The target is a DNA mismatch repair protein from Microbacterium, or possibly a single domain of it. Its site combines a helix near the end of the chain with neighboring strands and loops. Every binding effect described here comes from calculation, with structures and outcomes alike predicted and none measured.

Target sequence: MNALITQPLEITVHHHEIIRGVGAGLWRVTDHRSFVLGNIQALPESLGVRYHAMRFHPPTATFRSVGAFWSPDEALLCLRHSR

Starting sequence of the 94-residue minibinder: MDLKELRKEAEKLVKAIKKEDFKELIKIGKKIKKILKKLAKKDPSYDGFSAFFGRKQSKIVRSRGKKSSKKRKRRDLRFYKIIREMFKLRGIIP

In silico complex, binder last:
Amino acid sequence: MNALITQPLEITVHHHEIIRGVGAGLWRVTDHRSFVLGNIQALPESLGVRYHAMRFHPPTATFRSVGAFWSPDEALLCLRHSR
Amino acid sequence: MDLKELRKEAEKLVKAIKKEDFKELIKIGKKIKKILKKLAKKDPSYDGFSAFFGRKQSKIVRSRGKKSSKKRKRRDLRFYKIIREMFKLRGIIP
């Protein structure tokens, strides 16, 4: 988990999703049934850190951006809707 | 100004969610979309929220004329419940 600089994603909203660091600034979000919802990717910008919600598309095994937020909580909520 | 308007519509949204009043949800959603766009012009913290809301609200509005299913109603309701949680996160509603 900590081979590179991977900080815990700060989530304050109540959640049952499992969030696991999978790289620098990258977290995988799975639901309670172990299905991958997507990733949250933190990218630095001039105004702060931007959290991109990247929905997992199972048929192509790809991730698609579905929103970009200034808080990790909103990125999680965005992915939750994607189910 | 715009935040007071947003709070008013957010409170209406909470009530419409409890009643599962989809016509009212769409009406409120159209107003929220406009308010979020105005806020995003002045406050970058709303840009992602506004874009996410606008995209989903437009999709819901476009599907209104199609056969309504229990699945679609549940999905739309879940969207508005997620928006409620984003409002709580930002302190717009309790």

The target's helix presents L77, C78 and H81, flanked by the charged D73, E74 and R80. Its strands contribute R50, V66 and F69, and its loops L47 and W70. The binder's helix 4 lies along the target's helix, while its helix 3 reaches from L47 and W70 across the strands to H81. Each round edits the parent sequence, meaning the best design so far, and is judged against it.

Round 1 combines F49V in binder helix 3 with M86A in helix 4. F49 only grazes the target's F69, whereas M86 sits against target F69, E74, L77 and C78. Predicted affinity decreases sharply, and the binder can no longer be placed reliably on the target. Shortening two hydrophobic side chains may leave a hollow near F69, although the loss cannot be assigned to either edit alone.

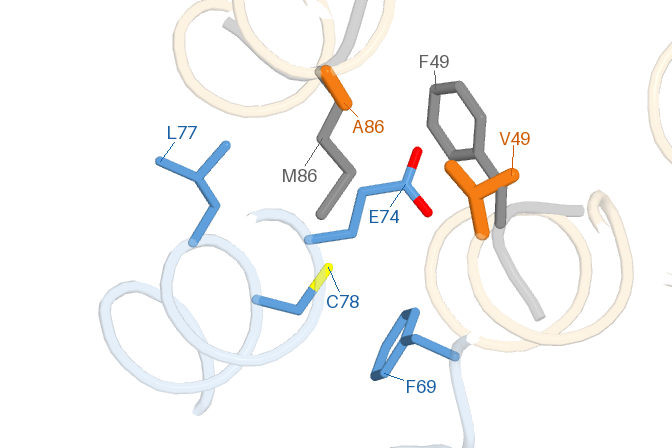
M86A and F49V with target F69, E74, L77 and C78, showing old side chains in gray, new ones in orange and target residues in blue. Here and below, any dashes link polar atoms that lie close in one sampled model; only those that persist from model to model count as bonds in the text.

Round 2 makes two edits in binder helix 4, R75D and I82W. R75 has marginal contact with target H81, and I82 rests on target L77 and R80. The pair is strongly disfavored by the calculation, which finds no dependable binding arrangement. Tryptophan may be too bulky to fit between the helices, but the charge reversal at position 75 could also contribute.

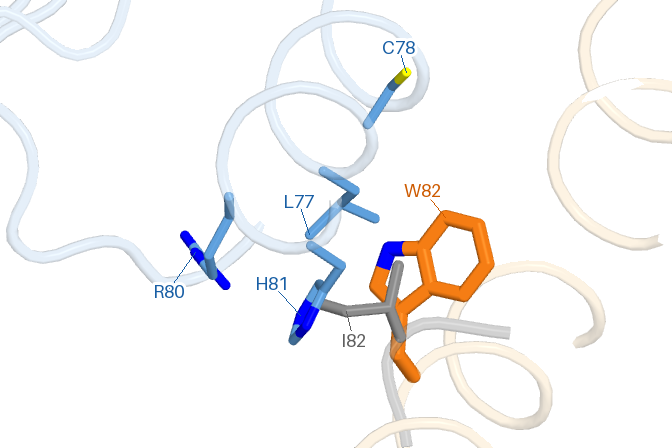
I82W beside target L77, C78, R80 and H81.

In round 3, E85I replaces a glutamate of binder helix 4 that lies against target L77. Predicted affinity increases, and the edit enters the parent sequence. I85 keeps the L77 contact, while binder M86 loses its contact with target C78. A branched hydrocarbon is probably a better neighbor for leucine than a carboxylate, which is costly to shield from water.

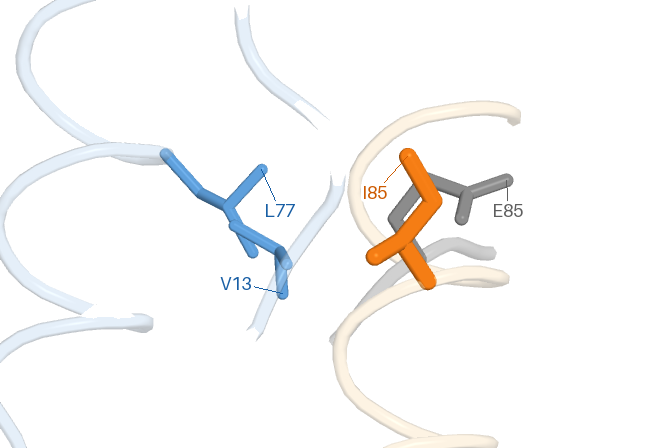
E85I with target V13 and L77.

Round 4 tests F79Q, at a phenylalanine of binder helix 4 that leans on target H81. Predicted affinity is much lower. The glutamine retains only a faint contact with H81, which suggests that a flexible polar amide cannot replace the broad, flat surface that an aromatic ring offers the histidine.

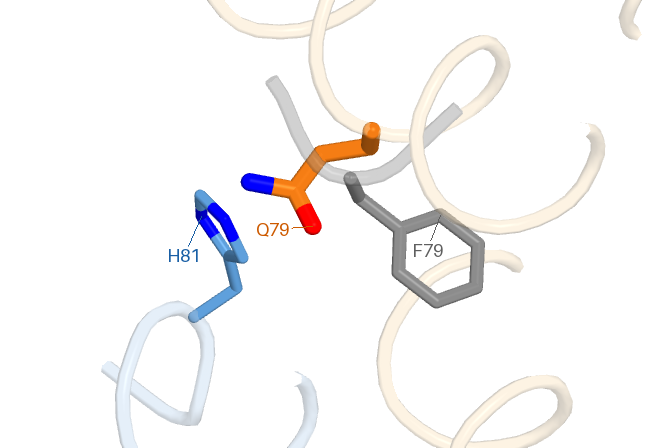
F79Q next to target H81.

Round 5 introduces R90S where the binder's arginine forms a salt bridge with target E74. The predicted effect is negative. The binder adopts a different pose, in which S90 contacts target A24 and hydrogen-bonds to the backbone of target G25. Serine has neither the charge nor the reach of arginine, so the shift suggests that the salt bridge helps to position helix 4.

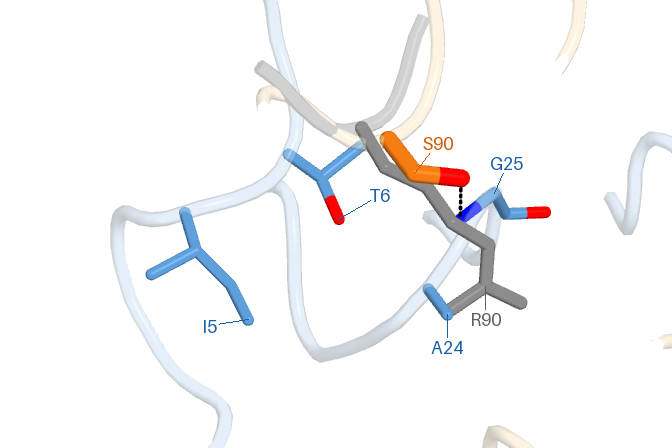
R90S with target I5, T6, A24 and G25, the old binder superimposed on the new pose.

The edit in round 6 is M86H, at a methionine that in the parent sequence lies against target E74 and L77. Predicted affinity decreases steeply. Histidine touches the same two residues, so the contacts alone do not explain the result. A rigid, polar ring may be poorly suited to a space that the flexible, nonpolar methionine fills comfortably.

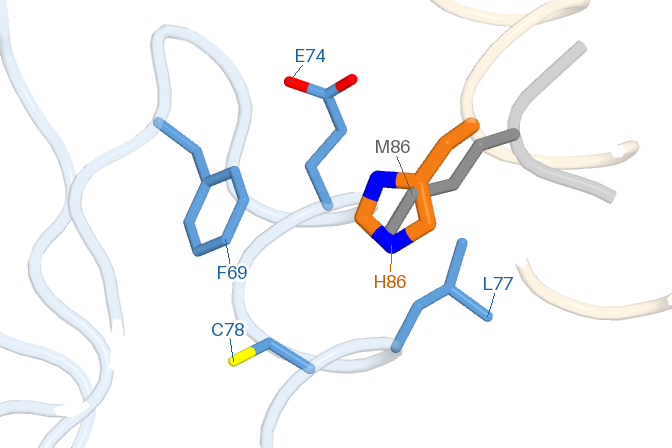
M86H among target F69, E74, L77 and C78.

Round 7 makes D47P in binder helix 3, where the aspartate forms a salt bridge with target R50 and a hydrogen bond with target W70. The calculation heavily disfavors the edit, and no trustworthy complex emerges. Proline's side chain can make neither interaction, and its ring restricts the backbone and removes the amide hydrogen. Lost polar contacts and a distorted helix are both plausible causes.

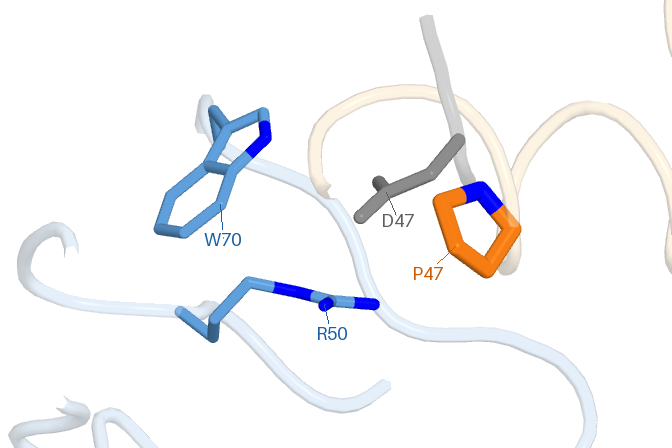
D47P with target R50 and W70.

Round 8 pairs P44L with M86A. Binder P44 rests on target L47 and hydrogen-bonds through its backbone to target W70, while M86 contacts target E74 and L77. Predicted affinity is lower. L44 keeps the backbone hydrogen bond but loses L47, and A86 scarcely reaches L77, so reduced packing at either position could be responsible. A binding pose survives M86A here, hinting that F49V contributes to the result of round 1, although the parent sequences differ.

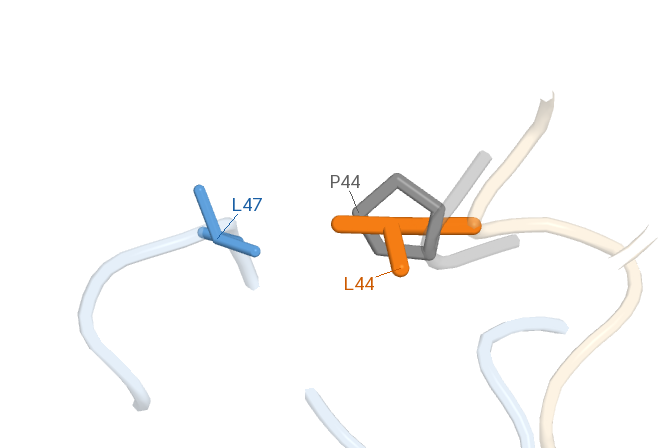
P44L beside target L47.

In round 9, S45I replaces a serine of binder helix 3 that brushes target W70. Predicted affinity is essentially unchanged, and the parent sequence keeps serine. Isoleucine makes fuller contact with W70, but an added contact need not bring a net gain. Perhaps the packing is offset by leaving part of a hydrophobic side chain in water.

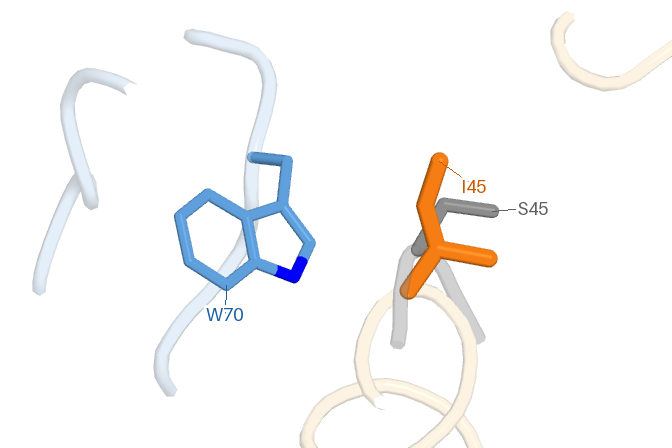
S45I next to target W70.

Round 10 changes binder F49 alone, with F49S, at a ring that makes only light contact with target F69. The predicted effect is strongly negative, and the binder's placement becomes uncertain. So slight a contact does not account for so large a loss. The hydrophobic bulk at position 49 may instead support the binder's own helices, a role that a small polar serine could not fill.

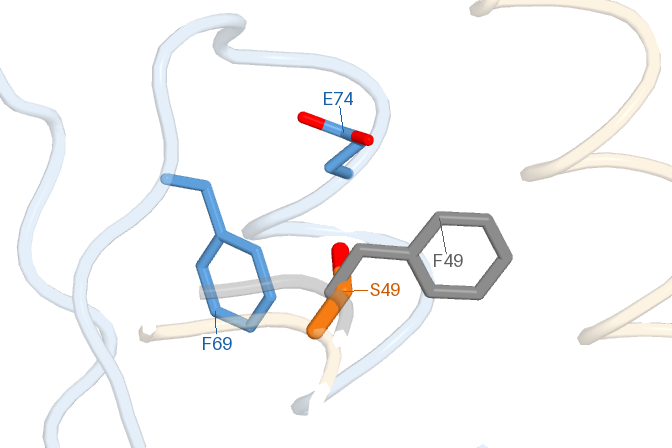
F49S with target F69 and E74.

Round 11 puts two phenylalanines into binder helix 4, through I82F and M86F. I82 contacts target L77 and H81, and M86 contacts target E74 and L77. Predicted affinity is far lower, with no well-defined docking. The positions are one helical turn apart and share L77, so two rigid rings may crowd the same surface, though their separate effects are unknown.

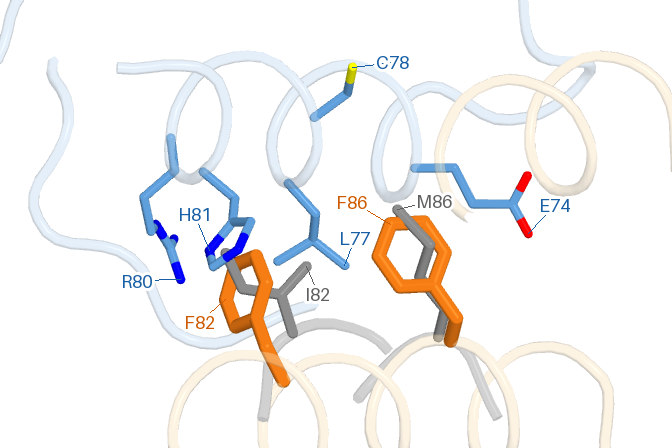
I82F and M86F with target E74, L77, C78, R80 and H81.

Round 12 combines G48Y and I85V. Binder G48 lies just within reach of target A68 and F69, and I85 sits on target L77. The combination is strongly disfavored, and the calculation does not settle on a credible pose. Tyrosine may need room that is unavailable where helix 3 passes the target's strand, while valine offers L77 less surface. Either edit, or both, could be responsible.

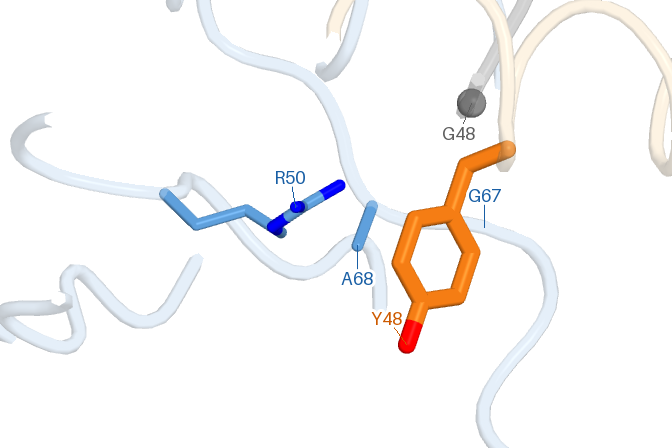
G48Y near target R50, G67 and A68.

Round 13 tests F49M, again at the binder phenylalanine that grazes target F69. Predicted affinity is higher, and M49 joins I85 in the parent sequence. Methionine makes light contact with both F69 and E74 of the target, a difference too small to explain the gain with any certainty. Unlike serine or valine, it is long as well as hydrophobic, and it may fill the space while adapting more readily than a rigid ring.

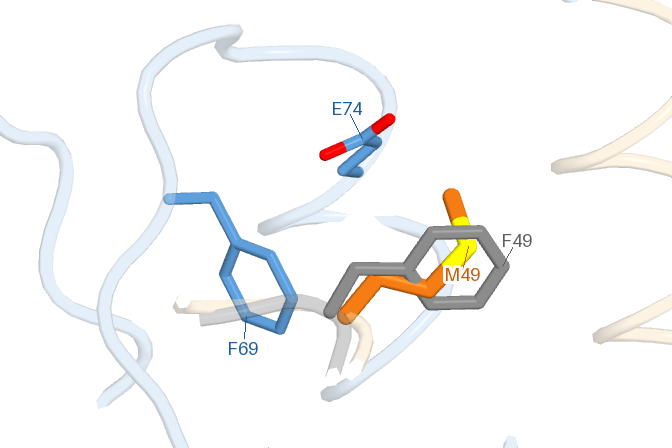
F49M with target F69 and E74.

In round 14, S58D adds a negative charge to binder helix 3 at a serine with no persistent target contact. The predicted effect is neutral, and the edit is not retained. Aspartate likewise finds no lasting partner, which probably explains why the charge matters so little.

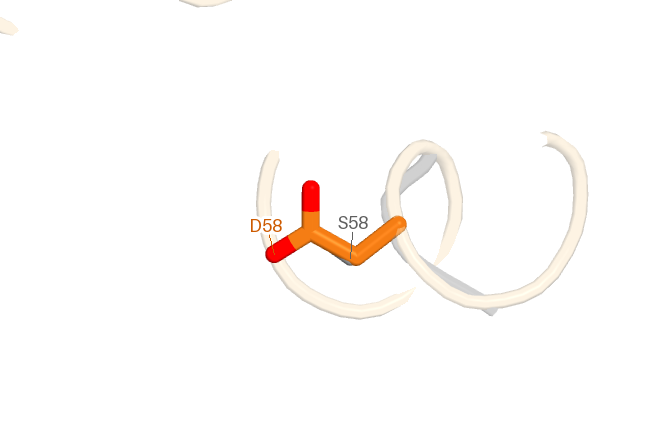
S58D, with no target residue near enough to be shown.

Round 15 joins M86A with L89R in binder helix 4. M86 lies against target E74 and L77, and L89 against target V13 and D73. Predicted affinity decreases greatly, and the model gives no reliable binding mode. Arginine might in principle pair with the acidic D73, but no such benefit is evident. Removing two neighboring hydrophobic side chains probably undermines this end of the interface, with the share of each unresolved.

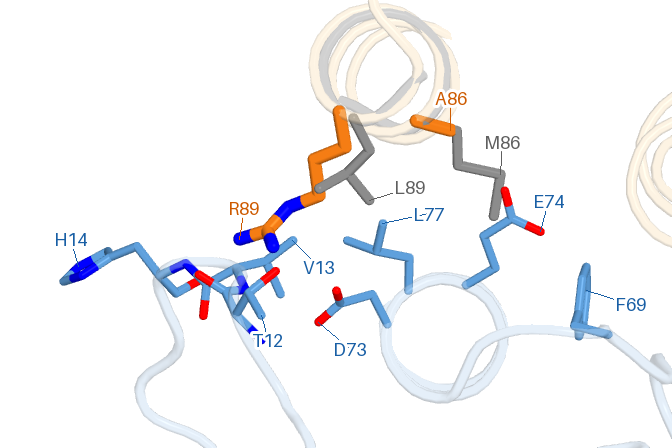
L89R and M86A, the variant superimposed on the earlier design's pose, with target T12, V13, H14, F69, D73, E74 and L77.

Round 16 reverses a charge in binder helix 1 with E11K, at a glutamate that makes no sustained contact with the target. Predicted affinity stays about the same, and the parent sequence keeps E11. Lysine does not engage the target either. Both residues suit a helix surface, and the position is probably too remote for its charge to count.

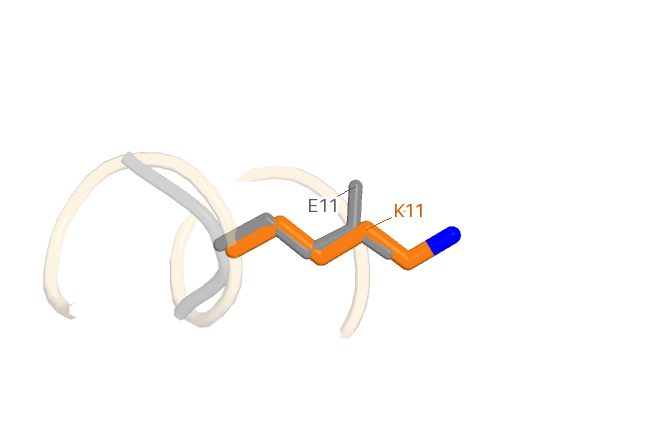
E11K, with no target residue within drawing range.

Round 17 introduces I82K, where the binder's isoleucine nestles among target L77, R80 and H81. Predicted affinity is much lower, and the complex is no longer modelled with confidence. Lysine would bring a positive charge against a leucine and close to an arginine. Together with the paired edits that place tryptophan or phenylalanine here, this suggests a preference for a compact nonpolar side chain.

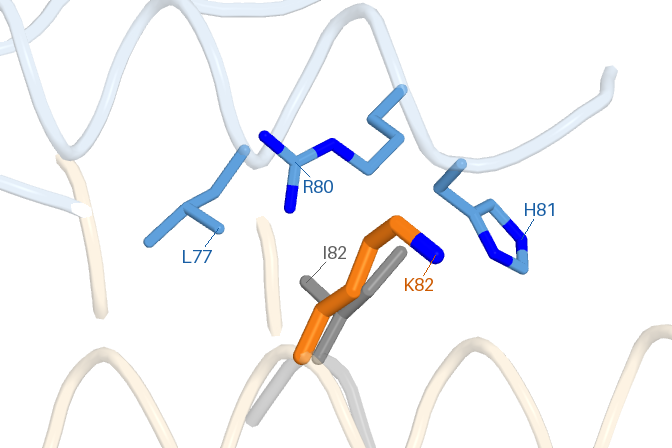
I82K among target L77, R80 and H81.

Round 18 makes F52W and K56I in binder helix 3. F52 contacts target F69, C78 and H81, and K56 lies against the same H81. The pair is favored by the calculation, and both edits pass into the parent sequence. W52 and I56 keep the partners of the residues they replace. The larger indole may cover the patch more fully, and isoleucine may give H81 a firmer, uncharged neighbor, but neither edit can be credited separately.

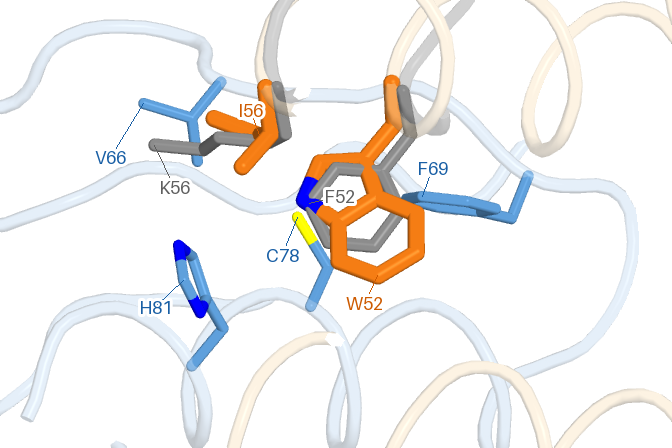
F52W and K56I with target V66, F69, C78 and H81.

In round 19, G48H adds a side chain at the binder glycine that skims target R50, A68 and F69. The predicted effect is large and negative, leaving no convincing pose. As with the tyrosine of round 12, a ring here probably prevents helix 3 from approaching the target's strands, and this time no second edit complicates the reading.

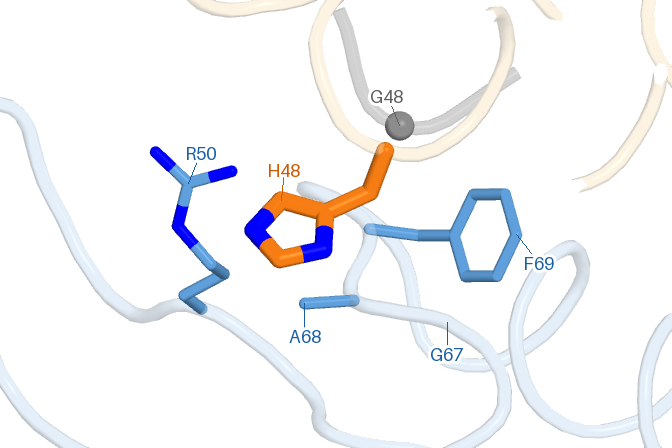
G48H near target R50, G67, A68 and F69.

The best design overall is the one from round 18. It carries F49M, F52W, K56I and E85I, its interface is modelled with confidence, and its predicted affinity is far higher than that of the starting design.

Final sequence: MDLKELRKEAEKLVKAIKKEDFKELIKIGKKIKKILKKLAKKDPSYDGMSAWFGRIQSKIVRSRGKKSSKKRKRRDLRFYKIIRIMFKLRGIIP

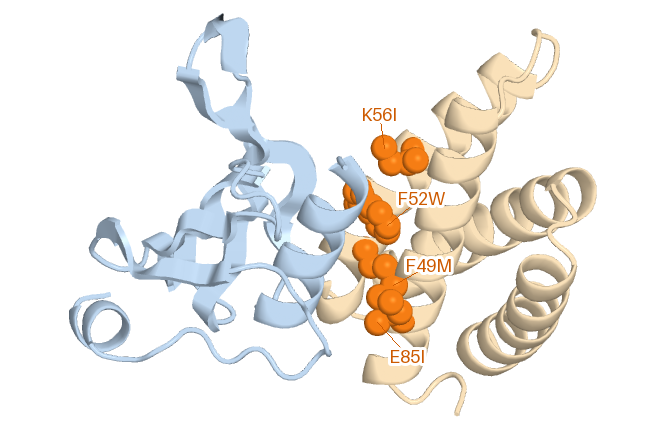
The whole final complex, with the target in pale blue, the binder in pale orange and the side chains that differ from the start as orange spheres.

The predictions favor a binder that covers the target's L77 and H81 with closely fitted nonpolar side chains. Around L77, this means isoleucine at binder positions 82 and 85 and a flexible methionine at 86, with binder L89 alongside on target D73. Around H81, it means an aromatic ring at binder position 79 and, tested only as a pair, tryptophan at 52 and isoleucine at 56, the tryptophan also reaching target F69 and C78. Binder position 49 calls for a sizeable hydrophobic residue despite its light contacts, with methionine the best of those tried.

Polar contacts frame this patch. The calculation favors keeping the salt bridges from binder D47 to target R50 and from binder R90 to target E74. The final model also retains hydrogen bonds from the backbone of binder P44 to target W70, and from binder R55 and R78 to the backbones of target V66 and R83, although no round isolates their value.

On the binder, the predictions argue against a ring in place of G48, proline at 47, serine at 90, and polar or charged replacements like those tried at 49, 79, 82 and 86. Less directly, since the evidence comes from paired edits, they also discourage large aromatics at 82 and either alanine or phenylalanine at 86. Extra hydrophobic contact at 45 and altered charge at 11 or 58 leave predicted affinity about where it is.